The target is PTS fructose transporter subunit IIA from Roseibacillus, or possibly one domain of it.

Target sequence: MKLAKLLNEQRVFLDLNAKTCAEVMEELVGHLADQGVLLNGMRARALSALQCREDEISTGVGCGVAIPHAYLDDLEDPVAIFGRSEGGIDFSACDHAPVHFVVLLLIPEKKRGQHLLTLADIGKRFLSCETRKSLASAESKEAVLEIFSH

Starting binder sequence: PSDKEIIKKIDERMEELKKLLPEWMKKNNKKIEDLFDMFMSGEISKKEYVNKVTDILDIMNLVALAYKQFMKDLRDLKEETLARLSGKGPGKNN

Computed backbone of the complex, before any changes:
Amino acid sequence: MKLAKLLNEQRVFLDLNAKTCAEVMEELVGHLADQGVLLNGMRARALSALQCREDEISTGVGCGVAIPHAYLDDLEDPVAIFGRSEGGIDFSACDHAPVHFVVLLLIPEKKRGQHLLTLADIGKRFLSCETRKSLASAESKEAVLEIFSH
Amino acid sequence: PSDKEIIKKIDERMEELKKLLPEWMKKNNKKIEDLFDMFMSGEISKKEYVNKVTDILDIMNLVALAYKQFMKDLRDLKEETLARLSGKGPGKNN
Repeated sequence: MKLAKLLNEQRVFLDLNAKTCAEVMEELVGHLADQGVLLNGMRARALSALQCREDEISTGVGCGVAIPHAYLDDLEDPVAIFGRSEGGIDFSACDHAPVHFVVLLLIPEKKRGQHLLTLADIGKRFLSCETRKSLASAESKEAVLEIFSH
Repeated sequence: PSDKEIIKKIDERMEELKKLLPEWMKKNNKKIEDLFDMFMSGEISKKEYVNKVTDILDIMNLVALAYKQFMKDLRDLKEETLARLSGKGPGKNN
């Protein structure tokens, strides 16, 4: 379980403004770009890759969880960013419920087969009822990071 | 909402999910078949085919896990709500 190594307080957002899938991708990728993580036109490429990937099959997997992700040729290290929405985001999830917890992943294409994190492992953690309750009630970024540190 | 309304909403939601999942799975299995056809026609490479199918299968597995967990959560909530209704009988104060 490597998600905790990819997150820090700058990568945790407790009050997303977005109401749709496209909006949350823009909001979270925008934060990564503002932090200097996405250089040389990567912002536009990341957004395009995320949308193309999402169009293939929605990453709103159920239980209020979405894991939007994409592979980028020009990225050196994987990047993760977490967002919470109290009001919910329309992700076109298969269960037709709004999404409240988003983990957005950008992964180097050259490391696609070398990743120790799998979507199944990340999803299992987020789909735990205890984890979702803790994330919903967390009042600080530190509390969120503590939940992921286990 | 009353306990009886909660139970009705739980039952309705469980029935809805039971209808949604099979159709969703069928739709995504069709996408995998289409990707195989594209690979065989040369429209996409073997690497692209493997990558796309793997990602779809990973999502389908997560959806199945989410469905299983959510149905369990709904059954647990229904059981708790039914217990409250039973405990509201006359003369029970302990």

All structures and binding effects described here are computed, not measured.

What happens when the binder's Arg13 is mutated to Ala and Leu62 to Phe?

The pair is predicted to be severely damaging relative to the template, the best design so far and here the starting one. Arg13, on the first helix, makes a salt bridge and a backbone hydrogen bond with the target's Asp95, while Leu62, on the second, rests against the target's Val61, Ala120 and Gly123. Alanine cannot make those bonds and phenylalanine may be too bulky, but the mutant cannot be placed reliably on the target, so the cause is uncertain.

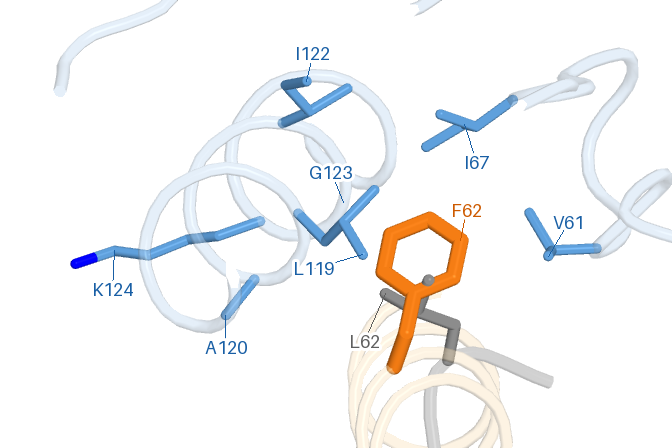
Leu62 to Phe near the target's Val61, Ala120 and Gly123, with the old side chain gray, the new one orange and target residues blue. The close-ups each come from a single predicted structure, whose polar contacts are dashed; the text counts only contacts that most of the models share.

How does Ile59 to Val fare on the second helix?

It is predicted to be tolerated, leaving the template as it is. Isoleucine lies across the target's Ile57, Thr59 and Val61, whereas the shorter valine reaches only Ile57. The binder's Leu62 also loses touch with the target's Gly123. Apparently some of this hydrophobic contact is dispensable.

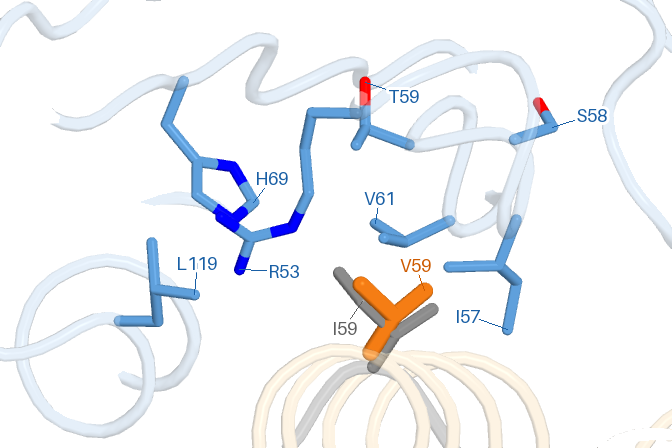
Ile59 to Val, with the target's Ile57, Thr59 and Val61.

What about Asn51 to Asp together with Ile59 to Met?

The predicted effect is negative, and neither is kept. Asp51 turns asparagine's contact with the target's Arg112 into a salt bridge, but sits near the like-charged Glu109, which now pairs with the binder's Lys47. Met59 retains the target's Ile57 and Thr59 but not Val61, and the binder's Ile56 leaves Ile57. Since valine gives up Val61 harmlessly, charge repulsion or methionine's different shape seems a likelier cause.

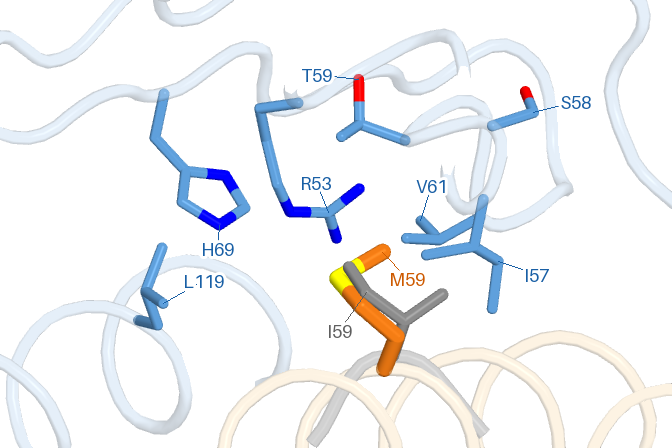
Ile59 to Met beside the target's Ile57, Thr59 and Val61.

What does the binder's Gln69 to Ala do?

The mutation is predicted to be neutral and is not adopted. On the second helix, glutamine only grazes the target's Leu127, Cys129 and Arg132, and alanine just brushes Leu127. There seems to be little here to lose.

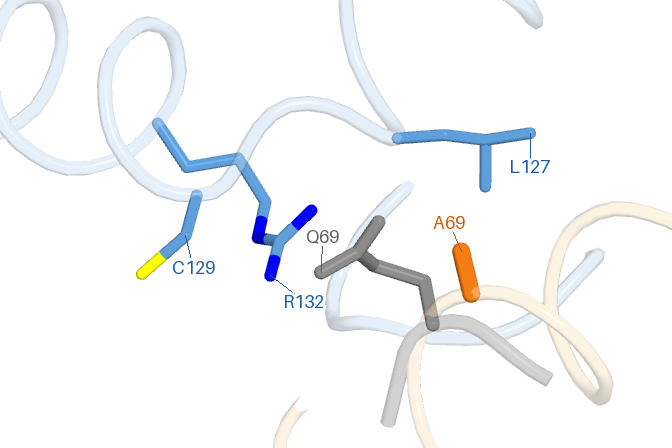
Gln69 to Ala, with the target's Leu127, Cys129 and Arg132.

And Leu65 to Asp, on the same helix?

This too is predicted to be tolerated, and the template stands. Leucine leans against the target's Lys124. Aspartate forms no salt bridge with that lysine and only skims Leu127, which suggests a peripheral position able to accept a charge.

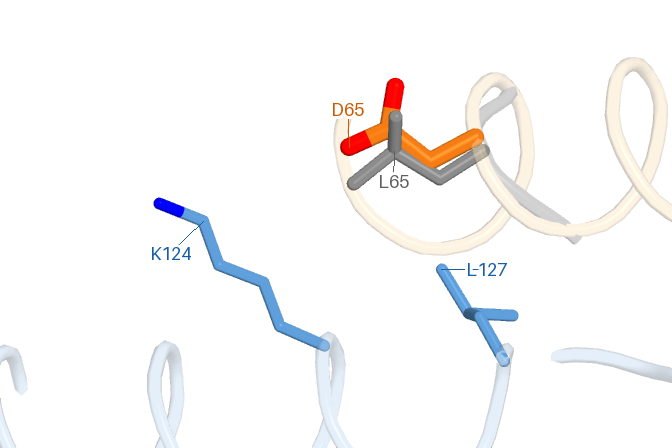
Leu65 to Asp near the target's Lys124 and Leu127.

What comes of Asp55 to His with Phe70 to Val?

Together they are predicted to boost binding, and both enter the template. On the second helix, Asp55 forms a salt bridge with the target's Arg53 and a hydrogen bond with His69. Histidine instead hydrogen-bonds to both the side chain and backbone of Arg53, and nestles against Arg53, Glu56 and Ile57. Val70 keeps phenylalanine's contact with the target's Cys63, while the binder's Asn51 leaves Arg112. A polar ring may suit this mix of charged and hydrophobic neighbors, though the round cannot divide the credit between the mutations.

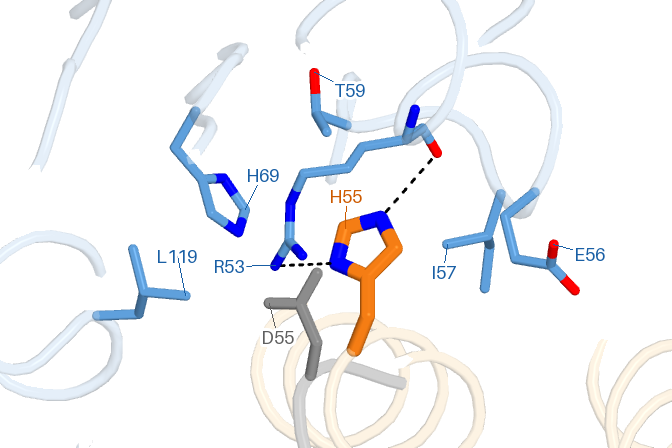
Asp55 to His among the target's Arg53, Glu56, Ile57 and His69.

How does the binder respond to Trp24 to Tyr?

No real change in binding is predicted, so tryptophan stays. From the first helix it spans the target's Ile57 and Cys94, while tyrosine reaches only Cys94. A smaller aromatic ring appears sufficient.

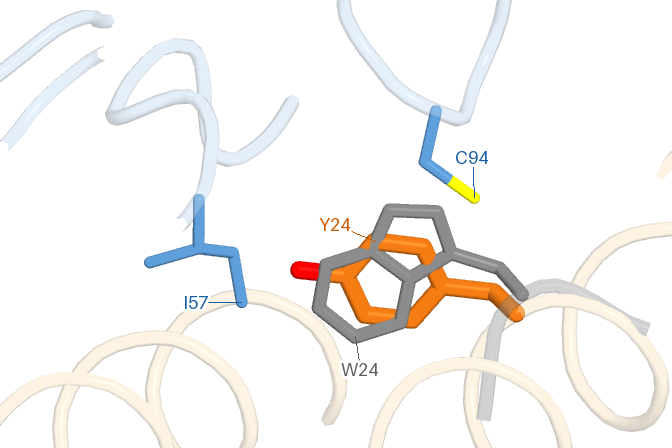
Trp24 to Tyr, with the target's Ile57 and Cys94.

What if Trp24 to Leu is combined with His55 to Trp?

The result is a large predicted loss, and both are discarded. Leu24, like tyrosine, keeps only the target's Cys94. Trp55 lies against the target's Arg53, His69 and Tyr71, giving up histidine's hydrogen bonds and its contacts with Glu56 and Ile57. The binder's Asn28 also leaves Ile57, while its Gln69 meets Cys63. The lost bonds and the retreat from Ile57 are plausible causes, but neither mutation is tested alone.

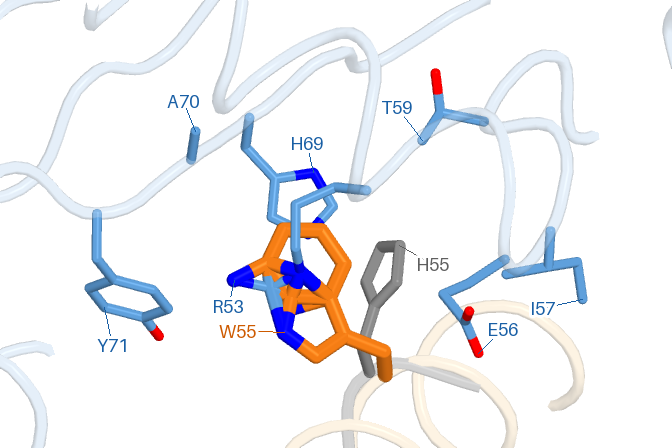
His55 to Trp near the target's Arg53, His69 and Tyr71.

Where do Lys31 to Leu and Ala66 to Leu lead?

They are predicted to diminish binding sharply and are not kept. Lys31, on the first helix, hydrogen-bonds to the backbone of the target's Glu56, which a leucine side chain cannot do. Ala66, on the second, fits against the target's Gly62 and Leu127, and leucine trades Gly62 for Val61. The binder's Gln69 gains Leu127, but its Ile56 leaves Glu56 and its Asp73 loses a salt bridge with Arg132. Extra bulk at 66 may displace the helix, although the missing hydrogen bond could also matter.

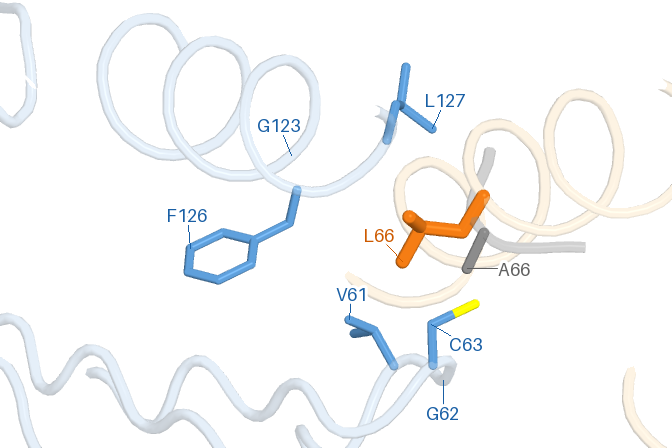
Ala66 to Leu, with the target's Val61, Gly62 and Leu127.

What is the effect of Leu20 to Ile plus Leu35 to Phe?

These first-helix mutations are predicted to be tolerated, without replacing the template. Leu20 touches the target's Asp95 and His96, and isoleucine retains His96. Leu35 hardly reaches the target's Glu56, and phenylalanine finds no lasting partner. The binder's Lys52 and Ile56 also loosen against Glu56, apparently at little cost.

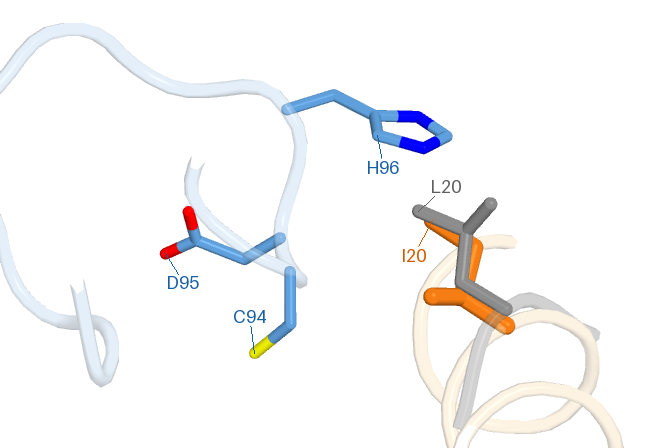
Leu20 to Ile beside the target's Asp95 and His96.

How does Leu20 to Gln compare?

It is predicted to be damaging, so leucine remains. Glutamine stays against the target's His96 and adds a hydrogen bond to it, but loses Asp95, and the salt bridge from the binder's Arg13 to Asp95 disappears. Isoleucine also loses Asp95 without a penalty, so the trouble may be glutamine's polarity or its effect on Arg13.

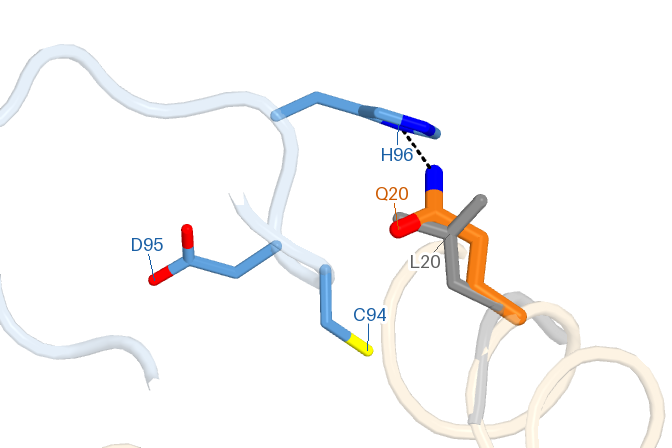
Leu20 to Gln, with the target's Asp95 and His96.

What follows from Val63 to Ser on the second helix?

Predicted binding is about level, and the template is unchanged. Valine sits against the target's Val61 and Cys94, whereas serine hydrogen-bonds to the backbone of Val61. The new bond may offset the lost hydrophobic contact.

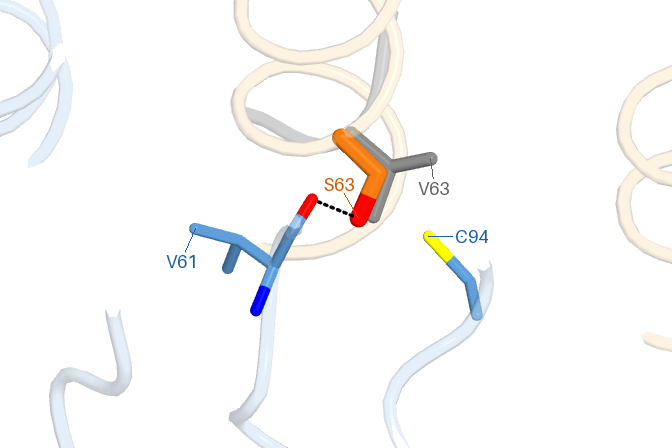
Val63 to Ser near the target's Val61 and Cys94.

What do Trp24 to Phe and Leu35 to Asn bring?

They bring neither a predicted gain nor a loss, and are not carried forward. Phenylalanine preserves tryptophan's contacts with the target's Ile57 and Cys94, and Asn35 is as marginal to Glu56 as leucine. The binder's Lys52 loses Glu56, salt bridge included, suggesting that this charge pair is not essential.

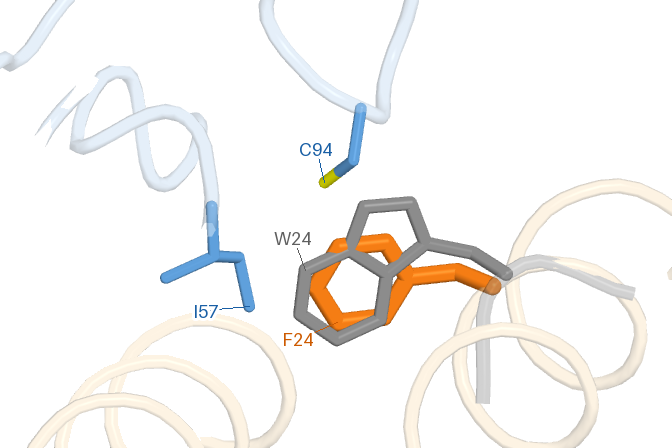
Trp24 to Phe, with the target's Ile57 and Cys94.

What happens with Leu65 to Ile and Ala66 to Val?

The predicted effect is strongly negative, and the template is retained. Leu65 now only grazes the target's Lys124 and Leu127, and isoleucine grazes just Leu127. Val66 keeps alanine's partners, the target's Gly62 and Leu127. As in the round with Leu66, however, the binder's Gln69 moves against Leu127 and its Asp73 loses the salt bridge with Arg132. This recurrence hints at crowding at 66, though two adjacent beta-branched residues could also destabilize the helix.

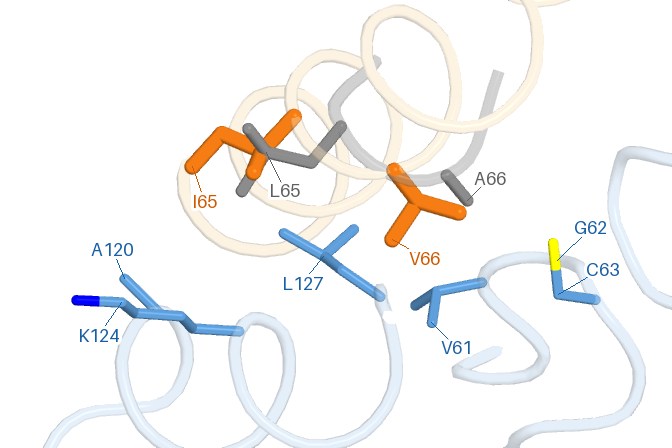
Leu65 to Ile and Ala66 to Val near the target's Gly62, Lys124 and Leu127.

What does Val70 to Gly do?

It is predicted to be advantageous and joins the template. Valine rests against the target's Cys63, while glycine, lacking a side chain, scarcely reaches it. No new contact explains the gain, but removing bulk may let the second helix settle more comfortably.

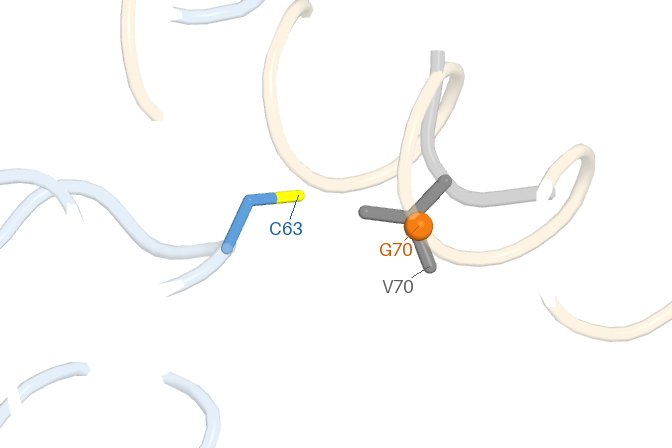
Val70 to Gly beside the target's Cys63.

How do Arg13 to Gln and Met60 to Tyr fare together?

They give a predicted loss and are dropped. In this template Arg13 hydrogen-bonds to the backbone of the target's Asp95, and Met60, on the second helix, brushes Ile57. Neither replacement holds a stable target contact, and the binder's Ile59 slips off Val61. Glutamine may be too short to reach Asp95, though tyrosine could share the blame.

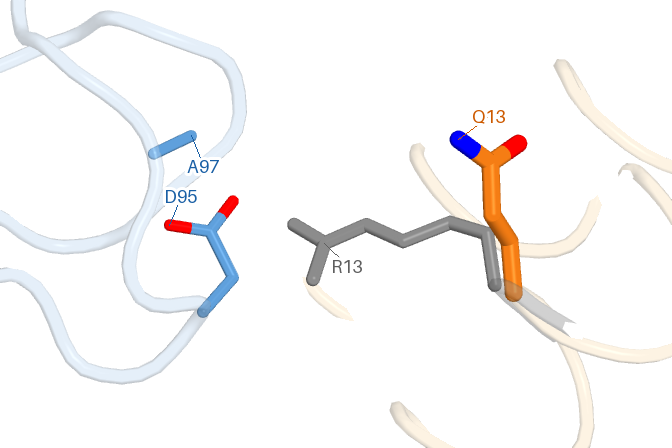
Arg13 to Gln, with the target's Asp95 and Ala97.

And Arg13 to Asp on its own?

The mutation is predicted to diminish binding, so arginine stays. The hydrogen bond to the backbone of the target's Asp95 vanishes, and nothing replaces it. Aspartate is short, cannot donate that bond when charged, and may be repelled by Asp95.

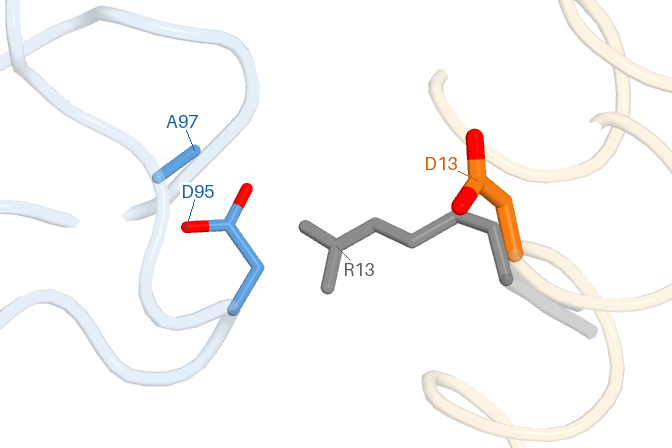
Arg13 to Asp near the target's Asp95 and Ala97.

Which design comes out best overall?

It is the template from round 15, carrying Asp55 to His and, by way of valine, Phe70 to Gly. It shows a large predicted gain over the start, and its interface is modelled with confidence.

Final binder sequence: PSDKEIIKKIDERMEELKKLLPEWMKKNNKKIEDLFDMFMSGEISKKEYVNKVTHILDIMNLVALAYKQGMKDLRDLKEETLARLSGKGPGKNN

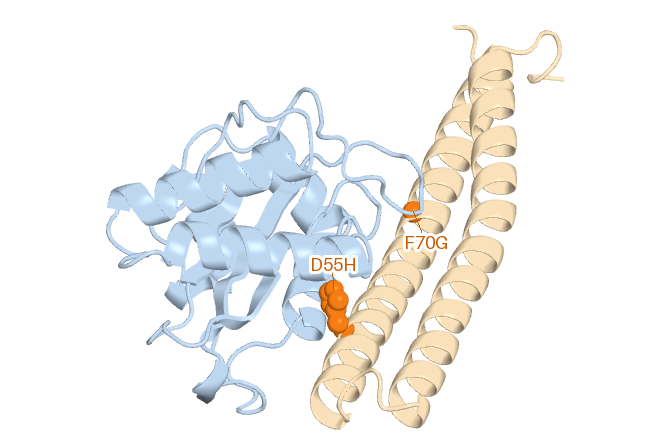
The whole final complex, with the target pale blue, the binder pale orange and the side chains that differ from the start as orange spheres.

What does this target want from a binder?

The predictions favor hydrophobic coverage of the target's Ile57, Val61 and Cys94, supplied by the binder's Trp24, Ile56, Ile59 and Val63, with Leu62 extending to Leu119 and Gly123. There is some latitude: position 24 accepts other aromatics, 59 accepts valine and 63 accepts serine.

Around this patch, they favor arginine at binder position 13 to reach the target's Asp95, and a nonpolar side chain at 20 beside His96. Histidine at 55, bonded to the target's Arg53, and Lys31, bonded to the backbone of Glu56, also belong to the best design, though neither is tested in isolation. Small residues are preferred near the target's Gly62 and Cys63, with glycine at binder position 70 and probably alanine at 66. The binder's Asp73 keeps its salt bridge with Arg132, while positions 35, 65 and 69 appear forgiving.

The clearest things to avoid are aspartate at 13 and glutamine at 20. Bulkier residues at 55, 62 and 66 also look risky, although each accompanies a large predicted loss only alongside a second mutation.